The starting design was an 85-residue minibinder that lay against the N-terminal strands of its target, a bacterial acyltransferase.

Target sequence: MTIDCFERIAIGEGVFISKNVTIRDSDNHLMCYDGYEKTKPIMISDHVWIGMNVTILKGVTIGEGAVIAAGSVVTRDIPPHALGAGVPCRVIKTGIEWKDK

Starting design: GNSDPDELKIKKLEVYLDKDKNVFVVKMTLASGDEVVLEFNREDVKDGITITFDYDDGTITIGGNVYYVIKPEDSDHYKIYPVNQ

Predicted structure:
């Protein structure tokens, strides 16, 4: 797991993070459009399960109890108790629970 | 110190820039419940800090420095020691 922090990254309790996950709260360069923010904080709430080879990008909040499927690129918030998957990551199921072990 | 992977797991992690002190703060709650707080001068890490976790070696790389996490026998707290400084 690699964390690249330029402003703020917070990871709550009971979070399971698989291999080859990258969490980065900033772009490397600037884009030229209105309202652009190079750096935006990341929050991973309690009891989140992050699958292997996931990338979590700037400004994302992952809600409590969410699951992120392996190989996803997360560019937008994921609600609590949701399963997110894909590139870009999208919510594919809600009202889920998962158990550690 | 032991290399038990469960003892090295991070329960809670926050990394942030303290603009008043001009430092990056790394706060960790270890599996034991102990808290570790490290500060890194912003200039030394060039406006961004990288943390890499190696569960197999029981080490954490923070800002290019490698640390070994152990609990001294005469302490109730975990300490982070530099490796190959």
């Amino acid at each position: 797991m690699t964390i690249d922090c330029f402003e703020r990254i917070a990871i709550g309790e009971g979070v399971f993070i698989s291999k080859n996950v990258t969490i980065r709260d900033s772009d490397n360069h600037l884009m030229c459009y209105d309202g652009y923010e190079k750096t935006k904080p990341i929050m991973i709430s309690d009891h989140v399960w992050i699958g292997m080879n996931v990338t979590i990008l700037k400004g994302v909040t992952i809600g409590e109890g969410a699951v992120i499927a392996a190989g996803s690129v997360v560019t937008r918030d994921i609600p609590p108790h949701a399963l997110g998957a894909g590139v870009p990551c999208r919510v594919i199921k809600t009202g889920i629970e998962w158990k550690d072990k | 110190g032991n290399s038990d992977p469960d003892e090295l797991k991070i329960k809670k992690l926050e990394v942030y820039l303290d603009k008043d002190k001009n430092v990056f703060v790394v706060k960790m709650t270890l599996a034991s419940g102990d808290e570790v707080v490290l500060e890194f001068n912003r200039e030394d890490v060039k406006d961004g800090i990288t943390i890499t976790f190696d569960y197999d070696d029981g080490t954490i790389t923070i800002g290019g420095n490698v640390y070994y996490v152990i609990k001294p026998e005469d302490s109730d707290h975990y300490k982070i020691y530099p490796v190959n400084q």

Binder strand 1 paired its backbone with target Glu7, Ile9 and Ile11, and strand 4 with target Met1, Ile3 and Cys5. Binder Leu13, Val15, Phe24 and Phe53 made hydrophobic contacts, while Glu14 formed a salt bridge with target Arg8. All structures and all effects on binding were computed, not measured. Each candidate carried binder substitutions made on the best design so far and was compared with it.

The first candidate combined Val15→Ile in strand 1 with Phe24→Ile in strand 2, and predicted binding was sharply reduced. No reliable complex emerged. Both original residues had rested against target Cys5, and Phe24 also against target Phe6, so this patch may be sensitive to side-chain shape.

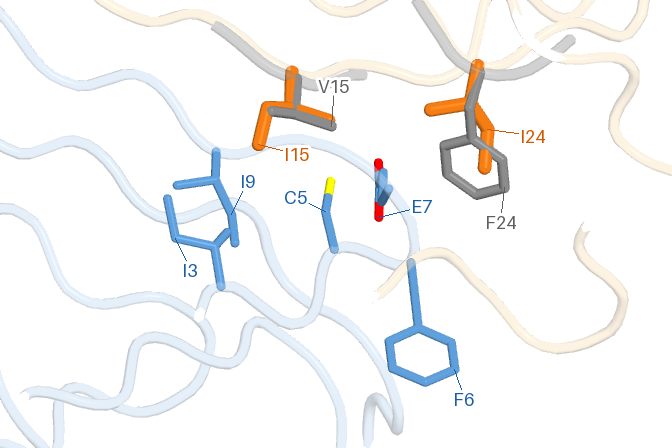
Val15→Ile and Phe24→Ile near target Cys5, Phe6 and Ile9, with old side chains gray, new ones orange and target residues blue. Dashes in these pictures mark polar contacts in a single prediction; only those that persist from model to model count as bonds in the text.

Gly48→Asp with Ile49→Val was predicted to impair binding. Val49 kept strand 4's backbone hydrogen bond to target Cys5. Loop residue Asp48 gained contact with target Phe6 but brought its negative charge near target Asp4, a plausible source of repulsion. Binder Phe24 also lost contact with Cys5.

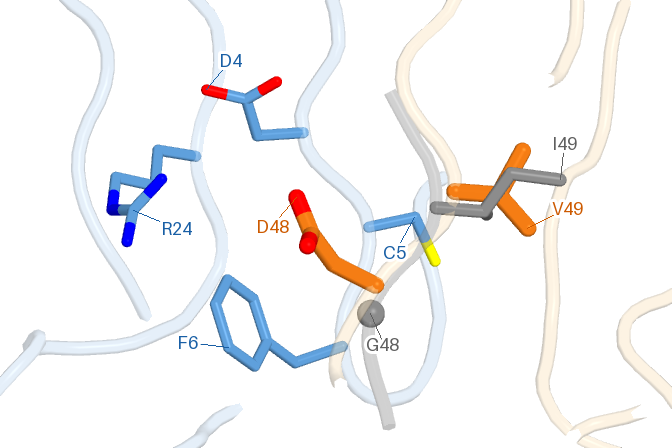
Gly48→Asp and Ile49→Val beside target Asp4, Cys5 and Phe6.

With Leu13→Ala and Ile49→Met, the modelled interface deteriorated. Both positions kept their backbone hydrogen bonds, but alanine could not reach target Ile3 and Ile11 as leucine had. Lost hydrophobic cover may explain the result, although Met49 could have contributed.

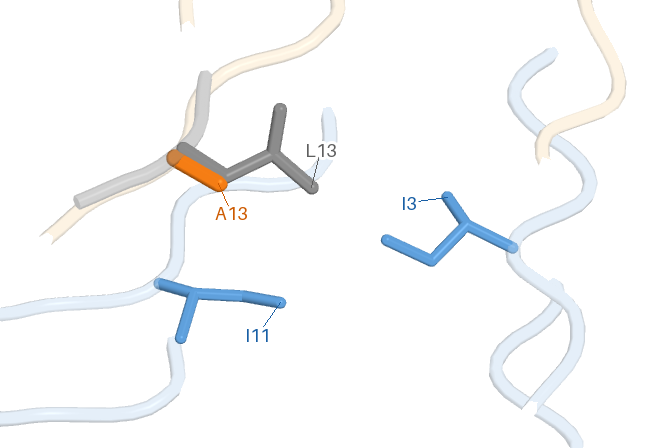
Leu13→Ala with target Ile3 and Ile11.

Phe24→Tyr and Phe53→Leu together left predicted binding about the same. Tyr24 still lay against target Phe6, trading the Cys5 contact for a hydrogen bond to the Phe6 backbone. In strand 4, Leu53 met target Met1 much as phenylalanine had. Neither substitution was kept.

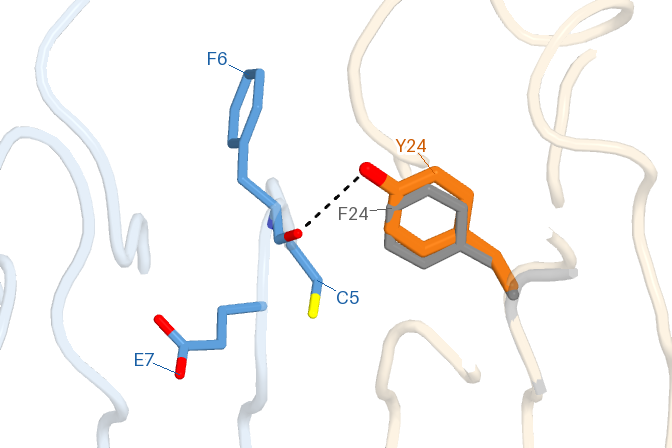
Phe24→Tyr near target Cys5, Phe6 and Glu7.

The candidate bearing Val15→Phe and Thr50→Met was far inferior by the score and had no dependable placement on the target. A ring may have crowded the space that valine occupied beside target Cys5, and methionine lacked the hydroxyl with which Thr50 had bonded to target Asp4.

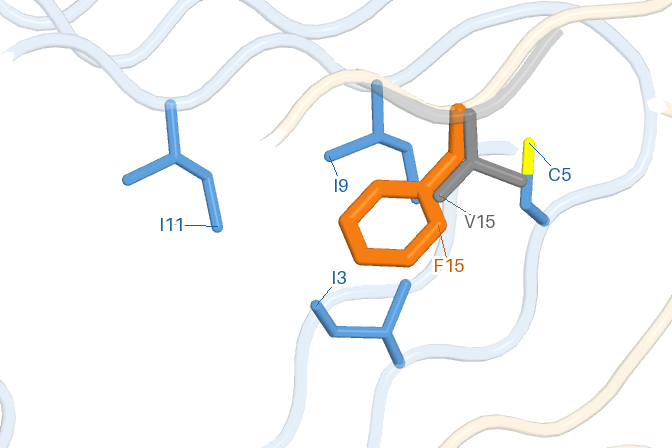
Val15→Phe among target Ile3, Cys5, Ile9 and Ile11.

After Lys11→Arg, Phe24→Tyr, Glu39→Ile and Asn65→Gly, predicted binding was essentially unchanged. Arg11 formed a salt bridge with target Glu13, which lysine had only grazed, and Tyr24 again bonded to the target Phe6 backbone. Positions 39 and 65 stayed off the interface. The new polar contacts brought no net gain, and the set was dropped.

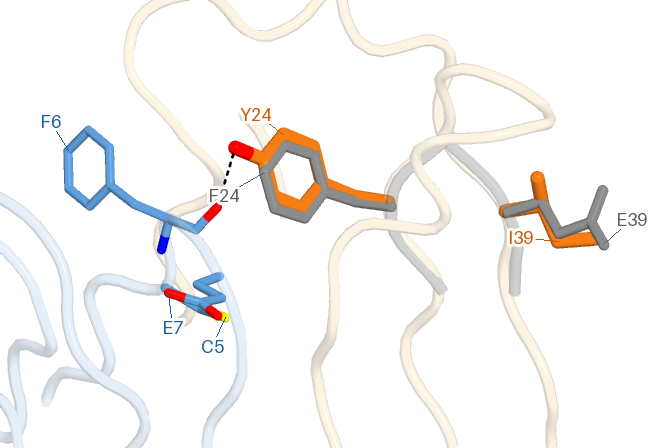
Phe24→Tyr and Glu39→Ile, shown with target Cys5, Phe6 and Glu7.

Leu13→Lys, Leu17→Ile, Thr50→Trp and Phe53→Tyr were predicted to impair binding severely. The complex could not be modelled with confidence, and both pairing strands had changed, so the cause was uncertain. Lysine would have put a charge against target Ile3 and Ile11, while tryptophan removed the hydroxyl that had engaged target Asp4.

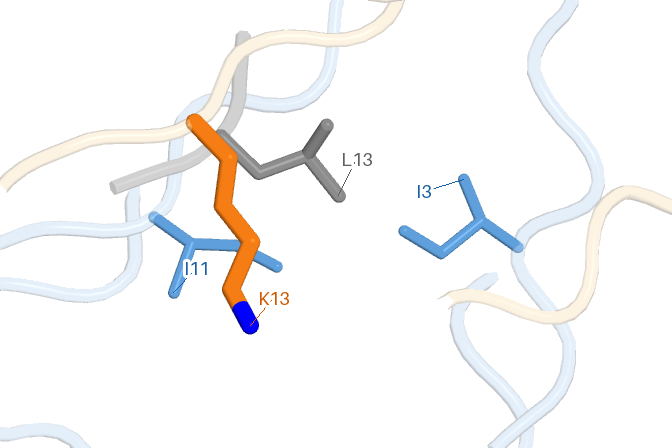
Leu13→Lys near target Ile3 and Ile11.

Glu14→Gln, Gly48→Ile, Ile51→Asp and Phe53→Tyr greatly reduced predicted binding, leaving no trustworthy structure. Neutral glutamine could not preserve the salt bridge to target Arg8. Aspartate, a poor strand former, may also have disturbed the pairing of position 51 with target Ile3.

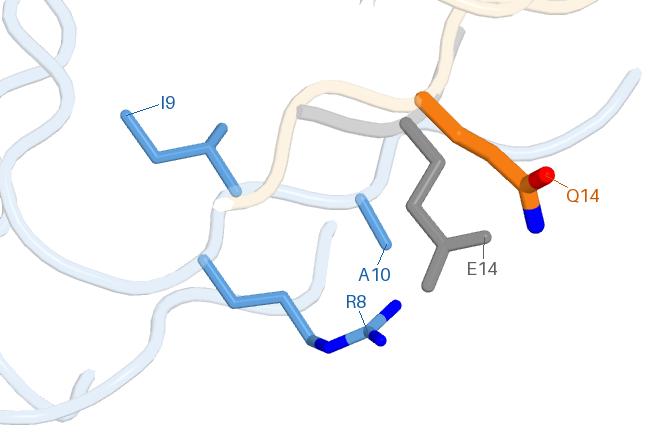
Glu14→Gln with target Arg8, Ile9 and Ala10.

Pro5→Leu with Phe24→Tyr was predicted to improve binding, and this candidate became the best design so far. Pro5, in helix 1, had made no lasting target contact, whereas leucine nestled against target Met1 and Ile17. Binder Ser3 now met target Phe16, and binder Asp4 hydrogen-bonded to the backbone of target Met1 and Ile17. Tyr24 made the same contacts as in the earlier neutral candidates, so recruitment of the binder's N-terminus was the likelier explanation.

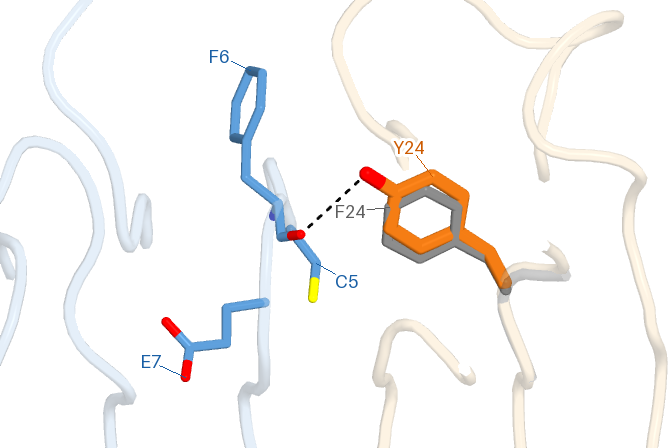
Phe24→Tyr alongside target Cys5, Phe6 and Glu7.

The modelled interface deteriorated when Leu5→Asp was paired with Tyr55→His. Charged Asp5 left hydrophobic target Met1 and Ile17, and the contacts recently gained by binder Ser3 and Asp4 disappeared. In the loop after strand 4, histidine lost tyrosine's hydrogen bond and packing with target Lys19. Either loss could have mattered.

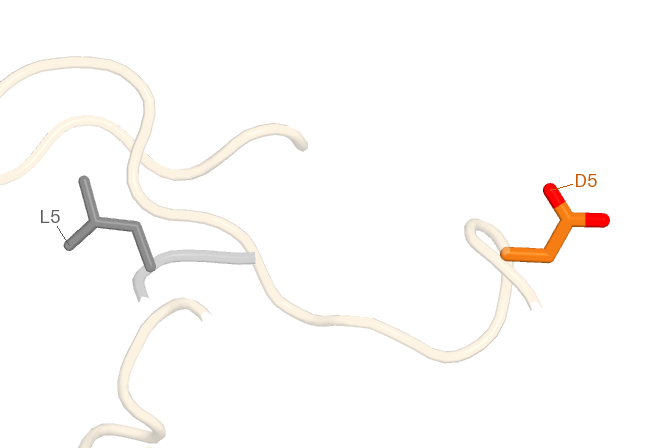
Leu5→Asp, with the old binder overlaid on the new pose and no target residue near enough to draw.

Asp4→Ser with Ser32→Asp was superior by the score, and both were carried forward. Binder Ser4 lay against target Phe16, giving up aspartate's hydrogen bonds to target Met1 and Ile17. Loop position 32 had no stable contact before or after. A small neutral residue may suit this hydrophobic patch, but the contacts did not clearly explain the gain.

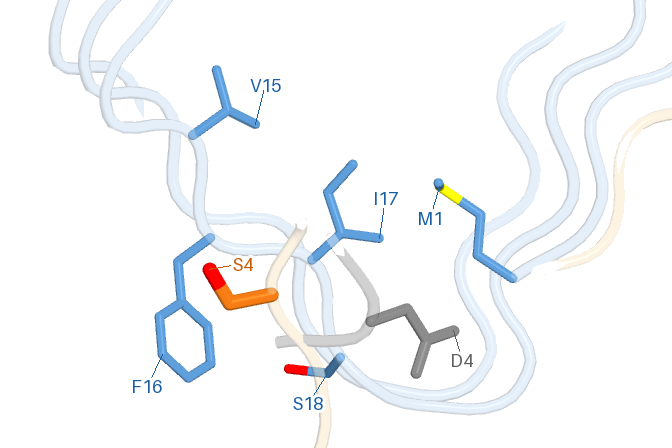
Asp4→Ser near target Met1, Phe16 and Ile17.

Predicted binding fell with Ile49→Tyr and Phe53→Val. Both positions retained their backbone pairing, but valine touched only target Met1, where phenylalanine had by then also reached target Ile3. Tyr49 added no packing against the target, and binder Tyr24 lost its hydrogen bond to target Phe6.

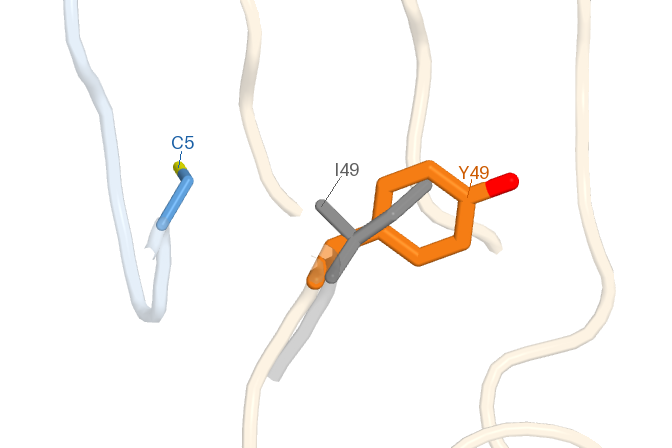
Ile49→Tyr beside target Cys5.

The modelled interface improved with Gly1→Ser, Tyr24→Phe, Phe53→Val and Val66→Thr, making this the best design so far. Restored Phe24 covered both target Cys5 and Phe6, and binder Val15 gained packing against target Ile9. Ser1 only brushed target Phe16 and Asp100, and position 66 remained off the interface. No substitution could be credited alone. Val53 again lost target Ile3, which suggested that Tyr49 had been the larger problem in the preceding candidate.

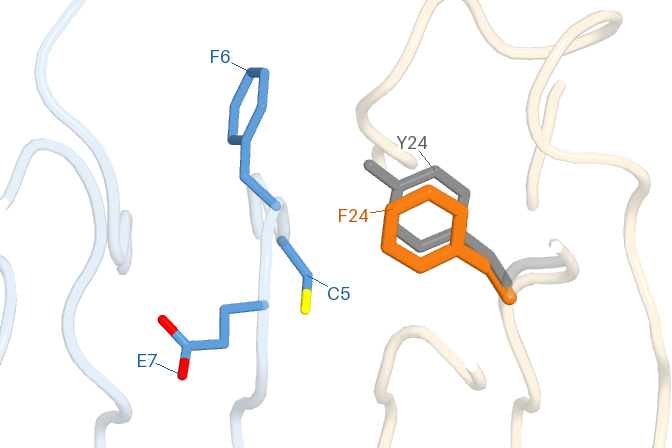
Tyr24→Phe with target Cys5, Phe6 and Glu7.

Lys12→Phe, Phe24→Trp, Ile49→Trp and Thr52→Lys gave a large drop in predicted binding. Strand 1's Phe12 touched target Ile11 and Gly12, abandoning the acidic Glu13 that lysine had met. Lys52 scarcely reached target Thr2, against which threonine had packed, and binder Val15 lost target Ile9. The tryptophans kept their predecessors' contacts, but their bulk may have strained the fit.

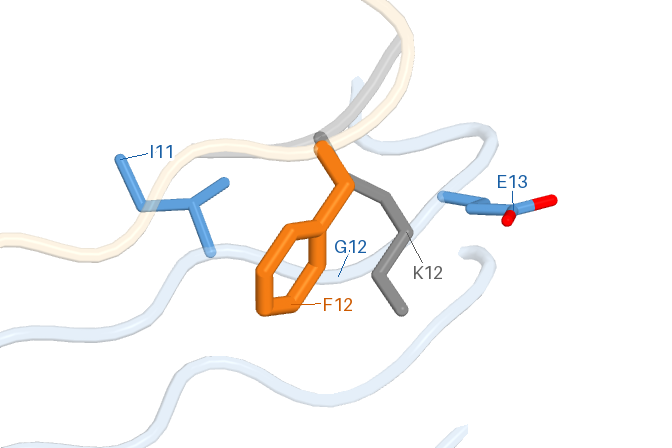
Lys12→Phe near target Ile11, Gly12 and Glu13.

A candidate with Glu14→Gln, Leu17→His, Phe24→Val and Ile51→Gln ranked far lower by the score and yielded no credible complex. It removed the charge facing target Arg8 and the ring covering target Cys5 and Phe6. It also put polar side chains at the positions paired with target Glu7 and Ile3. These effects could not be separated.

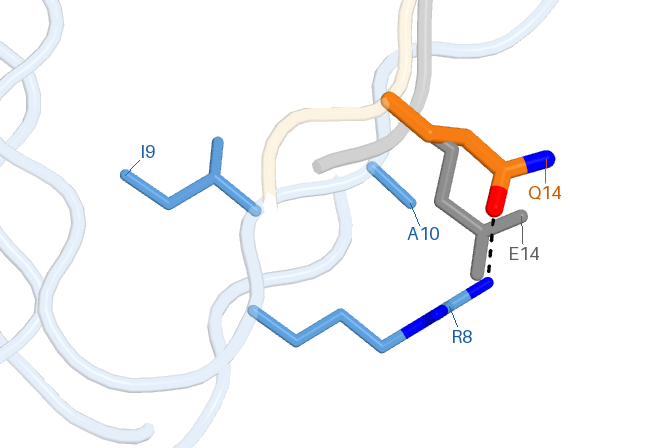
Glu14→Gln beside target Arg8, Ile9 and Ala10.

Glu14→Tyr and Ile51→Trp were predicted to weaken binding. Tyrosine lay along target Arg8 and Ala10 without a salt bridge. Tryptophan added packing with target Met1 and Ile3, while binder Val15 lost target Ile9. The extra aromatic surface apparently did not make up for these losses.

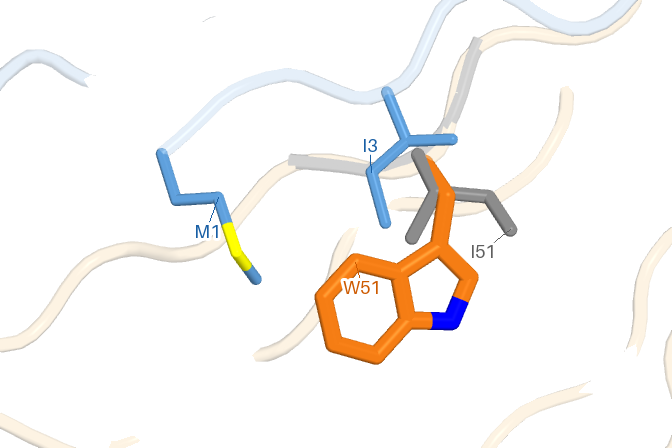
Ile51→Trp against target Met1 and Ile3.

With Phe24→Ile and Ile49→Asp, predicted binding was reduced. Ile24 lost target Phe6 and hardly reached Cys5, and Asp49 lost its backbone bond to target Cys5. Binder Thr50 left target Asp4 and paired with the Ile3 backbone, suggesting that strand 4 had slipped out of register.

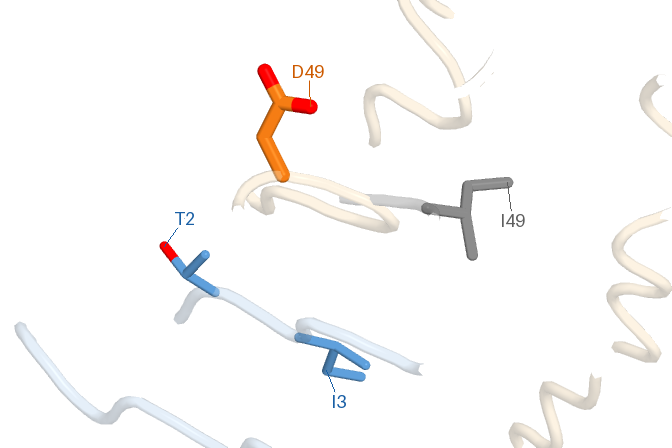
Ile49→Asp near target Thr2 and Ile3, with the old binder overlaid on the new pose.

Glu14→Asp plus Ile49→His proved inferior by the score. The shorter acid kept the salt bridge to target Arg8 but lost contact with target Ala10. His49 preserved the backbone bond to target Cys5, yet binder Val15 and Thr52 lost their packing with target Ile9 and Thr2. Keeping the charge and pairing was apparently not enough.

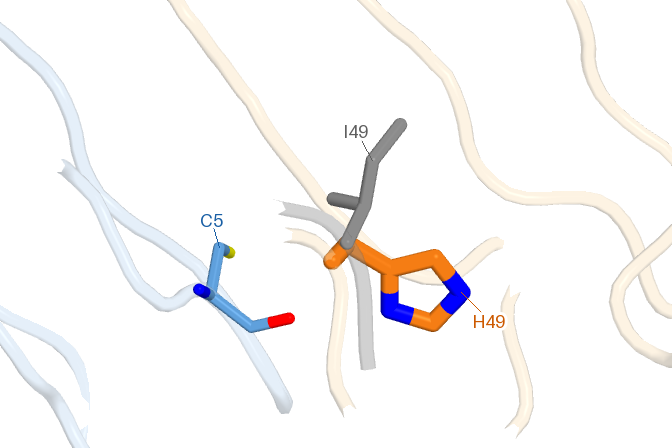
Ile49→His next to target Cys5.

The modelled interface deteriorated greatly with Ser3→Pro, Lys27→Glu, Ala31→Leu and Lys79→Val. Only loop residue Ser3 had contacted the target, through a hydrogen bond to the target Val15 backbone that proline could not donate. Binder Leu5 lost target Met1 and Ile11, and binder residues 7 to 9 now met target Phe16 and Ile17. The N-terminal segment seemed to have shifted, although the other substitutions may have affected the fold.

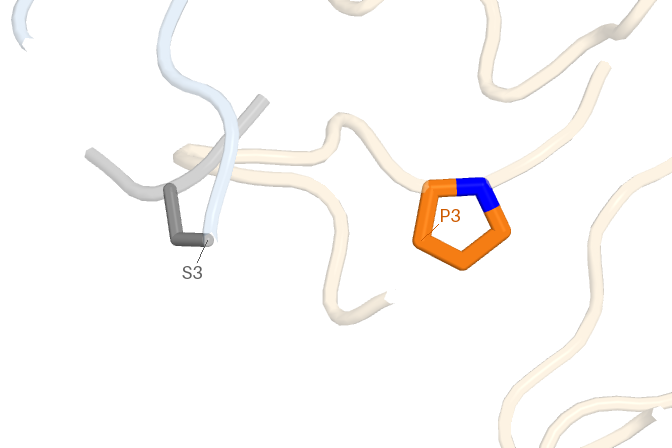
Ser3→Pro, with the old binder overlaid on the new pose and no target residue within drawing range.

The best design overall differed from the start by Gly1→Ser, Asp4→Ser, Pro5→Leu, Ser32→Asp, Phe53→Val and Val66→Thr, with position 24 back at phenylalanine. It was far superior to the start by the score, and its interface was predicted with confidence.

Final design: SNSSLDELKIKKLEVYLDKDKNVFVVKMTLADGDEVVLEFNREDVKDGITITVDYDDGTITIGGNTYYVIKPEDSDHYKIYPVNQ

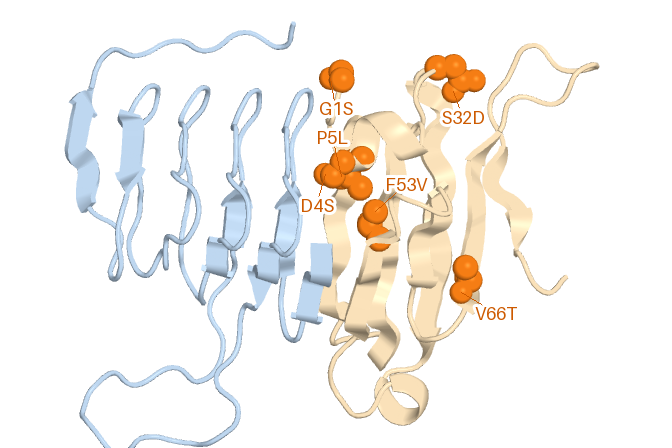
The final complex, with the target pale blue, the binder pale orange and side chains that differ from the start as orange spheres.

The predictions favored a binder that paired its backbone with both target segments, Met1 to Cys5 and Glu7 to Ile11, and covered their hydrophobic side chains. Binder Leu13, Val15, Ile49 and Ile51 were best left as they were, since every candidate altering them lost ground, though always alongside other substitutions. Position 24 suited phenylalanine or tyrosine against target Phe6, and position 53 accepted phenylalanine, leucine or valine against target Met1. Among polar residues, the models favored Glu14 opposite target Arg8 and Thr50 opposite target Asp4.

The N-terminus appeared to extend the interface, with hydrophobic Leu5 against target Met1 and Ile11, a small neutral residue at position 4, and Ser3 bonded to the target Val15 backbone. The predictions argued against charges at binder positions 5, 13, 49 and 51, an acid at 48 near target Asp4, bulky rings at 15, 49 and 51, and proline at 3.